Engineer: The target is a bacterial polymerase nucleotidyl transferase domain-containing protein. Which part of its surface does the binder cover?

Analyst: Mostly helical surface, plus neighbouring loops. It mixes acidic residues, arginines, polar groups and exposed aromatic rings, so charge, hydrogen bonding and packing all matter. Every structure and binding result we discuss is computed; none has been measured.

Engineer: Here are the sequences, numbered sequentially along each chain shown.
Target sequence: MREAIEQSEFKDDIQKVSLFGSYAYGTPREDSDVDLLIEFTPMSSVGFFRLYYIQEDLENRVQKKLDLITPKALSKFIRDDVASLAEPIYEKNGKK
Starting VH and VL: VH: QVQLQQSRAELARPGASVKMSCKASGYTFTDFFIQWVKQRPGQALEWIGYIDPSDGYIKNNQKFKDKATLTADKSSSTAYMQLSSLTSDDSAVYYCARRGRSKYYWGQGTTLTVSS VL: DIVLTQSPAILSVTPGDSVSLSCRASQSISTHLHWYQQRSHESPRLLITYATRLASGIPSRFSGNGSGTDFTLNINSVETEDFGMYFCQQSYSIPYTFGGGTKLEIK

Backbone model:
Amino acid sequence: MREAIEQSEFKDDIQKVSLFGSYAYGTPREDSDVDLLIEFTPMSSVGFFRLYYIQEDLENRVQKKLDLITPKALSKFIRDDVASLAEPIYEKNGKK
Amino acid sequence: QVQLQQSRAELARPGASVKMSCKASGYTFTDFFIQWVKQRPGQALEWIGYIDPSDGYIKNNQKFKDKATLTADKSSSTAYMQLSSLTSDDSAVYYCARRGRSKYYWGQGTTLTVSS
Amino acid sequence: DIVLTQSPAILSVTPGDSVSLSCRASQSISTHLHWYQQRSHESPRLLITYATRLASGIPSRFSGNGSGTDFTLNINSVETEDFGMYFCQQSYSIPYTFGGGTKLEIK
Repeated sequence: MREAIEQSEFKDDIQKVSLFGSYAYGTPREDSDVDLLIEFTPMSSVGFFRLYYIQEDLENRVQKKLDLITPKALSKFIRDDVASLAEPIYEKNGKK
Repeated sequence: QVQLQQSRAELARPGASVKMSCKASGYTFTDFFIQWVKQRPGQALEWIGYIDPSDGYIKNNQKFKDKATLTADKSSSTAYMQLSSLTSDDSAVYYCARRGRSKYYWGQGTTLTVSS
Repeated sequence: DIVLTQSPAILSVTPGDSVSLSCRASQSISTHLHWYQQRSHESPRLLITYATRLASGIPSRFSGNGSGTDFTLNINSVETEDFGMYFCQQSYSIPYTFGGGTKLEIK
């Protein structure tokens, strides 16, 4: 995953990616989506369609179905729990 | 329906600049990238770059960074490409295209002829 | 820049024949390979995206396969409207690049 993000044309939008769901704490099946919490840089205004382009690019690099979810797309009732349990797998090293 | 209407054919002299337009209709202009492609007769297509009209985010081919400038005007739903310091190598058909999830929509092309 | 090499340059066939067009990348591009058709005096048209996914509105006689460096576009039972140019394009890294094309012409 880290290499896929670093190779992506969209890497400059991406601040942090964390793993959660069955791949973080469960026993994933072969057909399970990889649930990723994705945070964008403050300078980015990534909308729904750019998020889809990013997901499509990364899915085809890693050959796994991904589910990219932003913190704001999470229910407020589970947001803090998901964020605290998510395992960071990528963080942009730099000040943006 | 979705349509990209490109500006008319251009005739220009070496050293001049031209600005081409790509007017979008039939969808929300700011939802999709607009990309630009060059085609010289009998040659492969060349990717120039794309722009996200929602915020002006651009990715471009380094080969064209000093040649082509991409902009978008949300109020008129129009993307623009300006070509500068024209030479005969810039004579080509230029296409704009809307990148979608499973379908691309292409403009009809704008022919540029640069002659001395 | 990633170079895409298409072969053959010209393919002469009779309507009803089945054909395969090749696209080879200078380095691995995973499945980031797309196929376009361009008929004479027309804009390009997306046929296949991400190596195998048929684009919306494209007939099922078109199919794609491959990954890494070797990719194929298949046309099962060529129809008269299928004659024209076919290009592959990669979106693995910027700049995106196109192959030189294969001309499919009537024999």

Engineer: Where does each chain sit at the start?

Analyst: VH lies over target residues Glu9 to Asp13 and Ser45 to Tyr53. VL covers mainly target Glu56 to Gln63, and also reaches Gln7 and Glu9. The starting design is the first lead.

Engineer: The first variant combines VH arginine 101 to isoleucine with VL tyrosine 50 to glutamate, arginine 53 to methionine and tyrosine 92 to isoleucine. Is it worth pursuing for binding?

Analyst: No, it is predicted to bind far worse, and the lead stays. VH Arg101 packs against target Tyr52. VL Tyr50 packs against target Glu56 and Asn60, VL Arg53 forms a salt bridge with Glu56, and VL Tyr92 hydrogen-bonds to Gln7 while packing on Arg61. The model cannot place the variant reliably, so its new contacts are unknown. One likely problem is glutamate 50, which brings negative charge towards target Glu56.

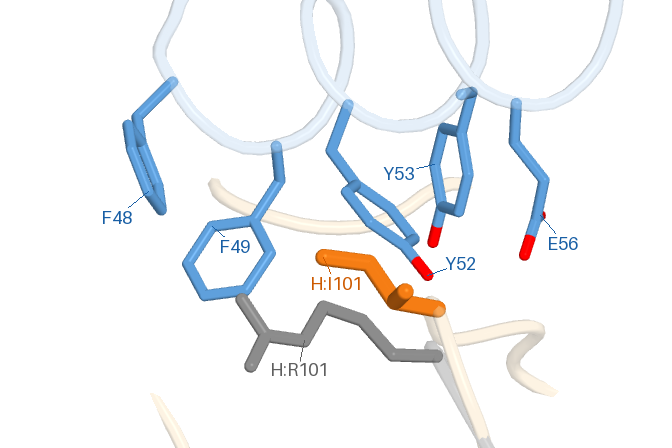
VH arginine 101 to isoleucine, laid onto the earlier design's pose, near target Phe48, Phe49, Tyr52, Tyr53 and Glu56; old side chain gray, new one orange, target residues blue. Dashes in these pictures mark polar contacts in a single prediction; the text follows the consensus of the predictions, so the two can differ.

Engineer: Next come VH aspartate 55 to serine, tyrosine 57 to aspartate and arginine 101 to tyrosine, with VL histidine 32 to lysine. Better, worse or tie?

Analyst: Far worse, by prediction, so nothing carries forward. In the current lead, VH Asp55 pairs with target Arg50 and hydrogen-bonds to Ser45. VH Tyr57 reaches Asp13 and Arg50, VH Arg101 packs on Tyr52, and VL His32 contacts Asp57, Asn60 and Arg61. Again the modelled pose is unreliable. Serine 55 has no charge to pair with Arg50, which may contribute.

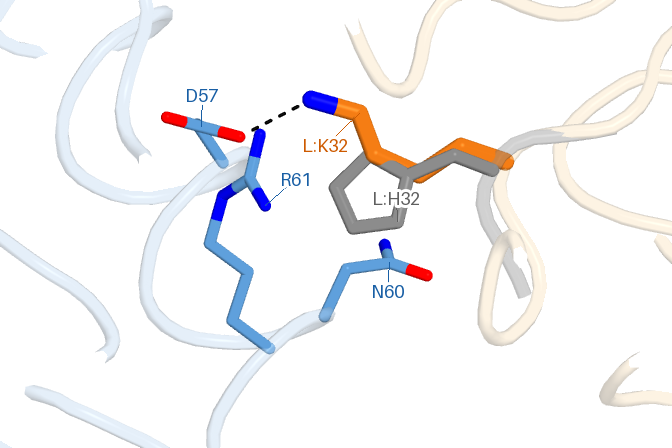
VL histidine 32 to lysine, with target Asp57, Asn60 and Arg61.

Engineer: What would you expect from VH aspartate 31 to glutamate, tyrosine 50 to lysine and arginine 99 to asparagine, plus VL histidine 32 to phenylalanine?

Analyst: Expect stronger binding, according to the model; all four mutations enter the current lead. VH Lys50 replaces tyrosine's hydrogen bond to target Glu9 with a salt bridge, a plausible gain from opposite charges. VH Glu31 still packs on Phe49, and VH Asn99 keeps a backbone hydrogen bond to Tyr53. VL Phe32 gives up hydrogen bonds to Asp57 but still packs on Asn60 and Arg61. VL Ser30 and Thr31 lose hydrogen bonds to Asn60, while VL Arg53 gains one. The mutations' separate effects are unknown.

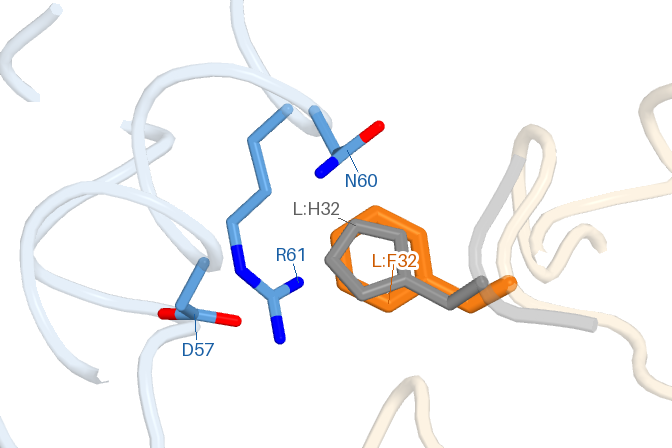
VL histidine 32 to phenylalanine, with target Asp57, Asn60 and Arg61.

Engineer: Now VH arginine 101 to proline, with VL threonine 31 to aspartate, phenylalanine 32 to leucine and arginine 53 to lysine. Claim: this variant and the current lead bind about equally. True or false?

Analyst: False; the variant is predicted to bind far worse, and the lead stands. The contacts at stake are VH Arg101 on target Tyr52, VL Thr31 hydrogen-bonded to Gln63, VL Phe32 packed on Asn60 and Arg61, and VL Arg53 hydrogen-bonded to Asn60. With no dependable pose for the variant, the contacts cannot say which change does the damage.

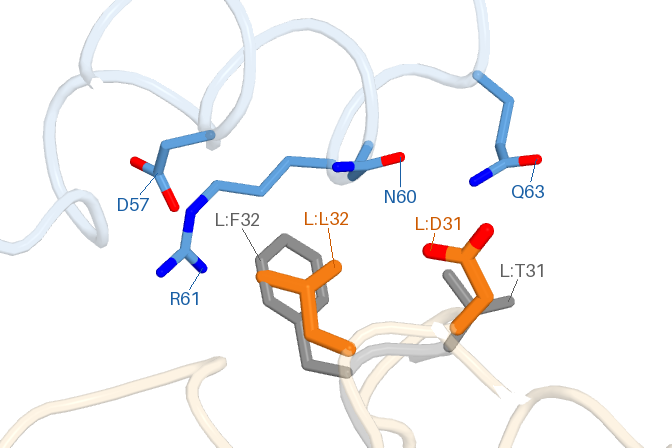
VL phenylalanine 32 to leucine and threonine 31 to aspartate, with target Asp57, Asn60, Arg61 and Gln63.

Engineer: Will VH phenylalanine 33 to aspartate, aspartate 52 to glycine and serine 54 to glutamate let the binder engage the target more strongly?

Analyst: Yes, more strongly, the model predicts, and all three join the lead. VH Phe33 packs on target Phe10, Arg50 and Tyr53; Asp33 keeps the Tyr53 packing, adds a backbone hydrogen bond there and forms a salt bridge with Arg50. That bridge may compensate for the one lost when VH Asp52 becomes glycine. VH Ser54 has no steady contact, whereas Glu54 packs on Gly47, Phe48 and Phe49 and hydrogen-bonds to the backbone of both phenylalanines. One drawback is that VH Lys50 now sits near target Arg50, a like charge.

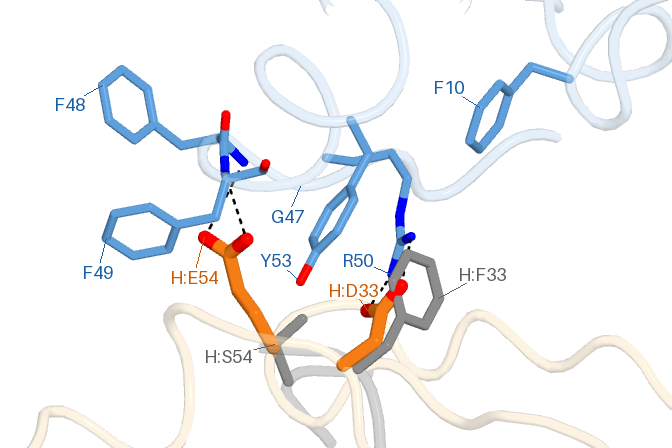
VH phenylalanine 33 to aspartate and serine 54 to glutamate, with target Phe10, Gly47, Phe48, Phe49, Arg50 and Tyr53.

Engineer: Take VH aspartate 33 to glycine, glycine 52 to glutamine and glycine 100 to serine, with VL phenylalanine 32 to leucine. True or false: these make a weaker binder?

Analyst: True, it becomes weaker by prediction, and the lead is unchanged. VH Gly33 has no side chain to pair with target Arg50, a likely cost. VL Leu32 packs on Arg61 but no longer on Asn60. VH Gln52 gains packing on Tyr53, and VH Lys59 gains a salt bridge with Asp12, while VH Ser100 finds no steady contact. The gains evidently don't compensate in the model.

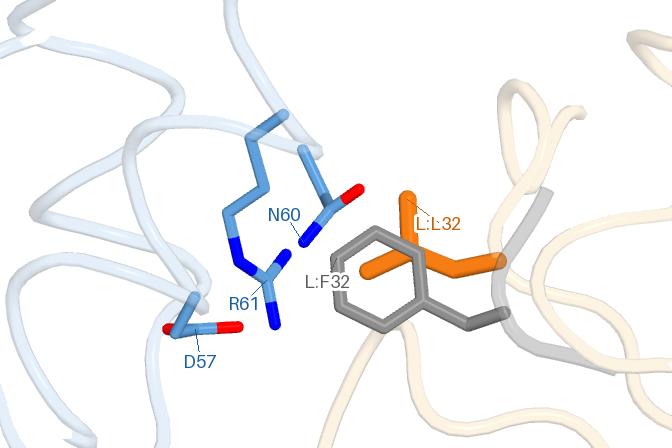
VL phenylalanine 32 to leucine, with target Asp57, Asn60 and Arg61.

Engineer: Is the variant with VH phenylalanine 32 to arginine, VL threonine 31 to valine and VL tyrosine 92 to glutamine worth pursuing for binding?

Analyst: No, predicted binding is far worse; the lead keeps its residues. VH position 32 only grazes target Tyr53 either way, and VL position 31 has equally slight contact with Asn60 and Gln63 before and after. The clearer change is at VL 92: glutamine hydrogen-bonds to Arg61 but loses tyrosine's packing there and its hydrogen bond to Gln7. Losing the aromatic ring probably hurts, though the variant also loses VH contacts with Gly47 and Tyr53.

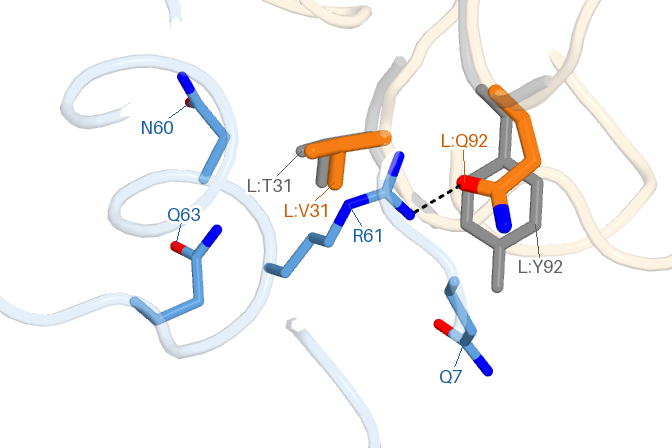
VL tyrosine 92 to glutamine and threonine 31 to valine, with target Gln7, Asn60, Arg61 and Gln63.

Engineer: Tag this one: VH threonine 30 to valine, aspartate 33 to glutamate, glycine 52 to serine and glutamate 54 to glycine. Better, worse or tie?

Analyst: Worse, on the model's prediction, so the lead stays. VH Glu33 keeps its contacts with target Tyr53 but loses the salt bridge with Arg50 and lies near Glu9, where like charges should repel. VH Gly54 loses every steady contact that Glu54 makes with Gly47, Phe48 and Phe49. VH Val30 gains packing on Phe49, and VH Ser52 touches Arg50 as lightly as glycine.

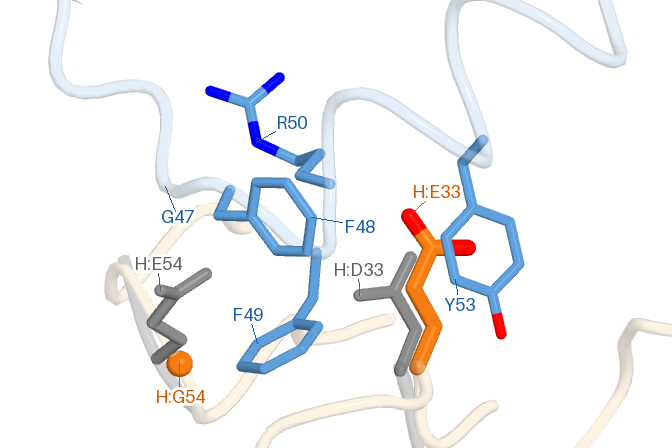
VH aspartate 33 to glutamate and glutamate 54 to glycine, with target Gly47, Phe48, Phe49, Arg50 and Tyr53.

Engineer: What would you expect from VH aspartate 55 to arginine and tyrosine 57 to glutamate, with VL tyrosine 50 to asparagine and tyrosine 96 to histidine?

Analyst: Expect far weaker binding, the model suggests, and no change of lead. VH Asp55 pairs with target Arg50, packs on Val46 and Gly47, and hydrogen-bonds to the Gly47 backbone. VH Tyr57 and VL Tyr96 both hydrogen-bond to Glu9, while VL Tyr50 packs on Glu56 and Asn60. The variant's pose is too uncertain to read. Arginine 55 would swap attraction to Arg50 for repulsion, a plausible part of the loss.

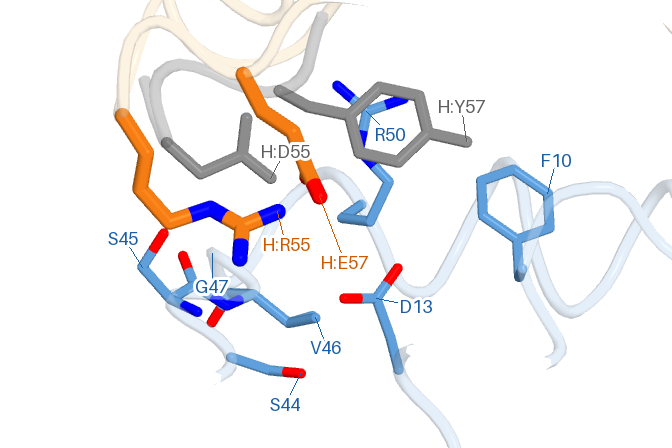
VH aspartate 55 to arginine and tyrosine 57 to glutamate, laid onto the earlier design's pose, with target Phe10, Asp13, Ser44, Ser45, Val46, Gly47 and Arg50.

Engineer: Claim: VH tyrosine 57 to histidine and glycine 100 to phenylalanine, with VL arginine 53 to alanine, leave binding about equal to the current lead. True or false?

Analyst: False; the variant is predicted to bind worse and is set aside. VH His57 hydrogen-bonds to target Asp13 instead of Glu9 and loses packing on Phe10. VH Phe100 gains packing on Tyr52 and Tyr53, yet VH Asn99 loses its backbone hydrogen bond to Tyr53. VL Ala53 is too small and nonpolar to replace arginine's hydrogen bond to Asn60, a likely contributor.

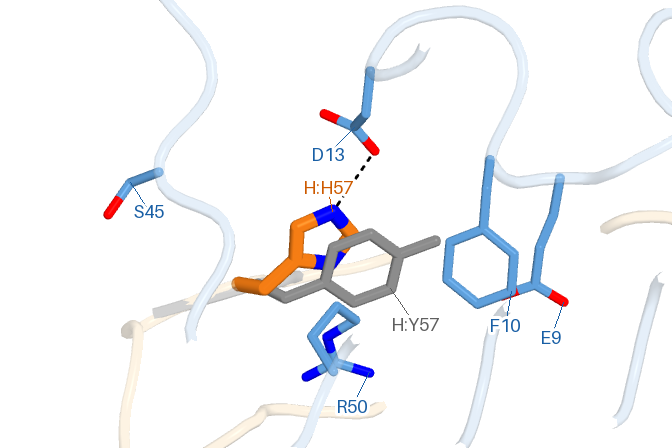
VH tyrosine 57 to histidine, with target Glu9, Phe10, Asp13, Ser45 and Arg50.

Engineer: Will VH glutamate 31 to asparagine, aspartate 33 to glutamate and tyrosine 57 to arginine, plus VL tyrosine 50 to lysine, let the binder engage the target more strongly?

Analyst: No, far less strongly, as modelled; the lead remains. VH Glu31 packs on target Phe49, VH Asp33 pairs with Arg50, VH Tyr57 contacts Glu9, Phe10 and Arg50, and VL Tyr50 packs on Glu56 and Asn60. No trustworthy pose shows what replaces them. Arginine 57 probably suffers from sitting near another positive charge, target Arg50.

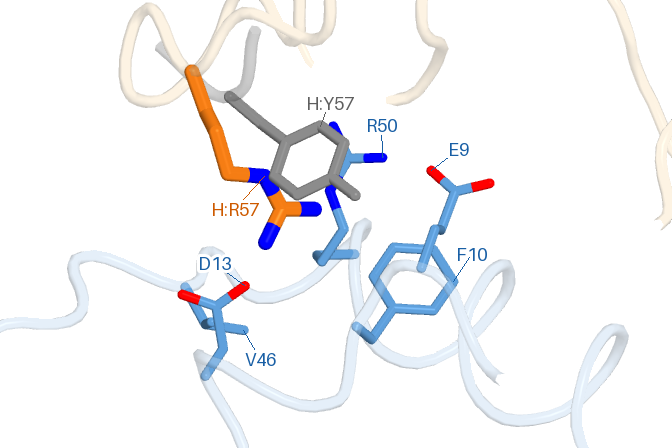
VH tyrosine 57 to arginine, laid onto the earlier design's pose, with target Glu9, Phe10, Asp13, Val46 and Arg50.

Engineer: True or false: VH lysine 50 to glutamine, with VL serine 91 to lysine and isoleucine 94 to leucine, makes a weaker binder?

Analyst: True, far weaker in the prediction, so the lead holds. VH Lys50 has a salt bridge with target Glu9, VL Ser91 lightly touches Arg61, and VL Ile94 packs on Glu9. The variant's own contacts can't be read with confidence. Neutral glutamine cannot keep the salt bridge, which may matter even though it removes the like charge near Arg50.

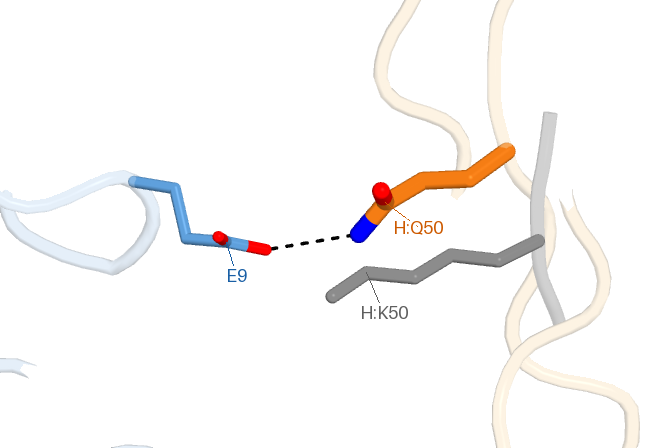
VH lysine 50 to glutamine, with target Glu9.

Engineer: Is the variant with VH asparagine 99 to isoleucine and serine 102 to glycine, plus VL serine 30 to glycine and threonine 31 to asparagine, worth pursuing for binding?

Analyst: Yes, it is predicted to bind better, and all four mutations enter the current lead. VL Asn31 turns threonine's slight contact into a hydrogen bond and packing on target Asn60, a good match of polar groups that may help. VL Tyr50 also gains a hydrogen bond to Glu56. VH Ile99 keeps the backbone hydrogen bond to Tyr53. VH Gly102 and VL Gly30 make no steady contact, so their contributions are unclear.

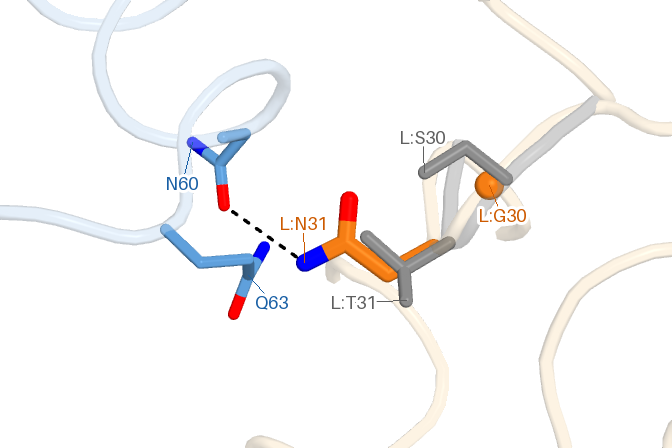
VL threonine 31 to asparagine and serine 30 to glycine, with target Asn60 and Gln63.

Engineer: Better, worse or tie for VH aspartate 55 to asparagine and tyrosine 57 to aspartate, with VL isoleucine 94 to leucine?

Analyst: Worse, the model predicts, and the lead is kept. VH Asn55 hydrogen-bonds to the target Ser45 backbone but loses the Arg50 salt bridge and the Gly47 contacts. VH Asp57 forms its own salt bridge with Arg50, at the price of tyrosine's contacts with Glu9 and Phe10. VL Leu94 packs on Glu9 as isoleucine does. Moving the negative charge from 55 to 57 seems a poor trade, since the aromatic ring goes too.

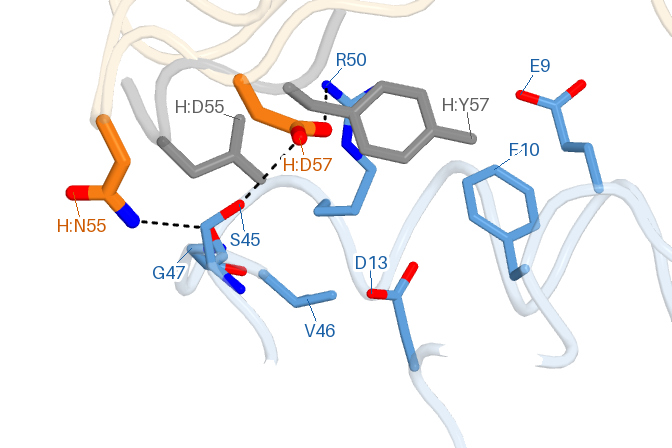
VH aspartate 55 to asparagine and tyrosine 57 to aspartate, with target Glu9, Phe10, Asp13, Ser45, Val46, Gly47 and Arg50.

Engineer: What would you expect from VH tyrosine 57 to phenylalanine, with VL asparagine 31 to tyrosine and arginine 53 to aspartate?

Analyst: Expect weaker binding, by prediction; none of these is adopted. VH Phe57 still packs on target Phe10 and Arg50 but, lacking a hydroxyl, loses the hydrogen bond to Glu9. VL Tyr31 packs on Gln63 instead of contacting Asn60, and VL Asp53 loses arginine's hydrogen bond to Asn60. The lost polar contacts likely matter together.

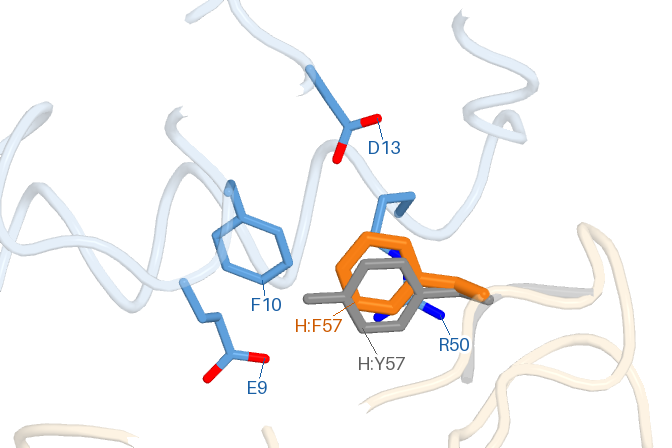
VH tyrosine 57 to phenylalanine, with target Glu9, Phe10, Asp13 and Arg50.

Engineer: Claim: VH glycine 52 to proline, aspartate 55 to arginine and lysine 59 to isoleucine, with VL arginine 53 to histidine, bind about as well as the current lead. True or false?

Analyst: False; predicted binding is far worse, and the lead stays. VH Gly52 and Lys59 only brush target Arg50 and Glu9, respectively. VH Asp55 has much more to lose around Val46, Gly47 and Arg50, and VL Arg53 hydrogen-bonds to Asn60. The new arrangement is unresolved, but arginine 55 again sets positive charge against Arg50, a probable factor.

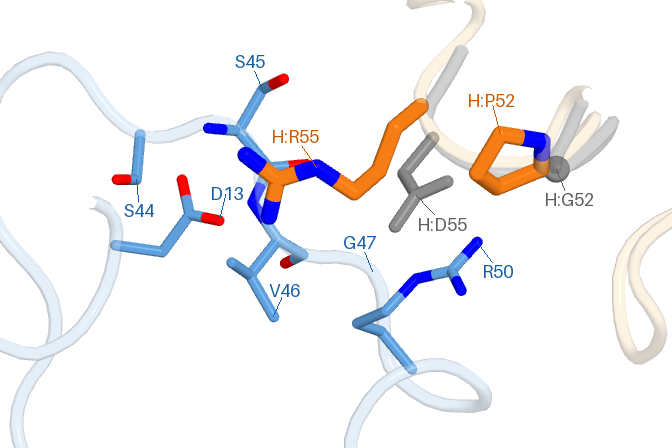
VH aspartate 55 to arginine and glycine 52 to proline, laid onto the earlier design's pose, with target Asp13, Ser44, Ser45, Val46, Gly47 and Arg50.

Engineer: Will VH glutamate 31 to aspartate, aspartate 33 to phenylalanine, lysine 50 to tyrosine and isoleucine 99 to leucine let the binder engage the target more strongly?

Analyst: No, far less strongly, the model predicts, so the lead is untouched. VH Phe33 packs on target Phe10, Arg50 and Tyr53, and VH Tyr50 hydrogen-bonds to Glu9, but both salt bridges disappear. That loss of charge pairing is a reasonable suspect. VH Glu54 also loses its hydrogen bonds to the Phe48 and Phe49 backbone. VH Asp31 and Leu99 keep the contacts of the residues they replace.

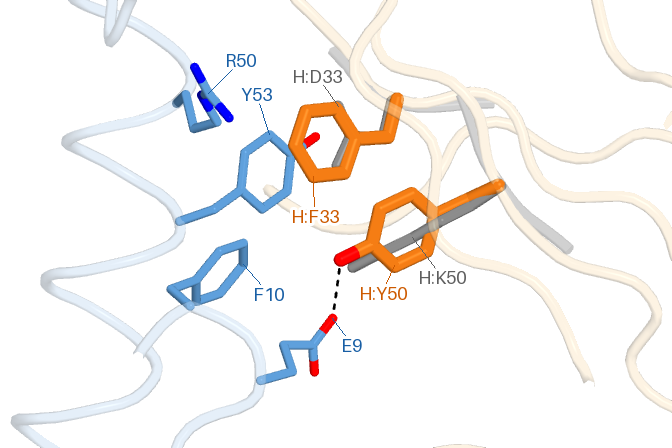
VH aspartate 33 to phenylalanine and lysine 50 to tyrosine, with target Glu9, Phe10, Arg50 and Tyr53.

Engineer: True or false: VH lysine 50 to asparagine, tyrosine 57 to glutamine and arginine 101 to asparagine, with VL tyrosine 92 to leucine, make a weaker binder?

Analyst: True, far weaker as predicted, and the lead stands. These positions supply the salt bridge to target Glu9, the tyrosine contacts with Glu9, Phe10 and Arg50, the packing on Tyr52, and the VL contacts with Gln7 and Arg61. The model gives no reliable replacement contacts. Losing two aromatic rings and a paired charge plausibly adds up.

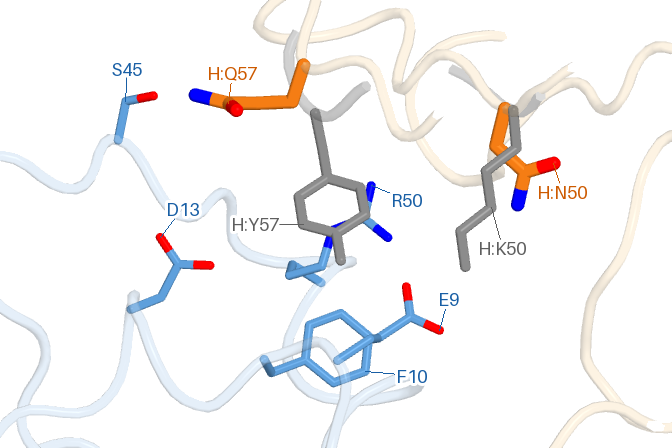
VH tyrosine 57 to glutamine and lysine 50 to asparagine, laid onto the earlier design's pose, with target Glu9, Phe10, Asp13, Ser45 and Arg50.

Engineer: Which design finishes as the overall best?

Analyst: The one that took in VH Ile99 and Gly102 with VL Gly30 and Asn31, on top of the earlier accepted mutations. It is predicted to bind far better than the start, though its modelled interface earns only moderate confidence.
Final VH and VL: VH: QVQLQQSRAELARPGASVKMSCKASGYTFTEFDIQWVKQRPGQALEWIGKIGPEDGYIKNNQKFKDKATLTADKSSSTAYMQLSSLTSDDSAVYYCARIGRGKYYWGQGTTLTVSS VL: DIVLTQSPAILSVTPGDSVSLSCRASQSIGNFLHWYQQRSHESPRLLITYATRLASGIPSRFSGNGSGTDFTLNINSVETEDFGMYFCQQSYSIPYTFGGGTKLEIK

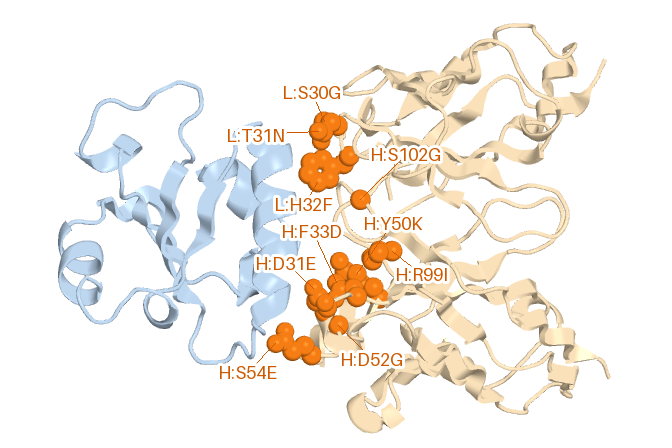
The whole final complex, with the target pale blue, the binder pale orange, and the side chains that differ from the start shown as orange spheres.

Engineer: So what does this target want from a binder?

Analyst: The predictions favor matched charges on the VH side. Lysine at VH 50 faces target Glu9, while aspartates at VH 33 and 55 face Arg50. Every replacement tried for these residues in the lead falls in a losing variant, including glutamate at 33, so a negative charge alone is not enough there. Glutamate at VH 54 suits the Gly47 to Phe49 stretch. Tyrosine at VH 57 combines packing with a hydrogen bond; aspartate, glutamate, histidine, arginine, phenylalanine and glutamine all appear in losing variants.

On VL, the predictions favor tyrosines at 50 and 92, phenylalanine at 32, and asparagine at 31 with arginine at 53 to reach target Asn60. Arginine at VH 101, packed on Tyr52, is also best left alone. Avoid positive charge at VH 55 or 57 near Arg50, and avoid trading the key tyrosines for small or purely aliphatic side chains. These remain tendencies: the mutations always come in groups, so no single one has a proven effect of its own.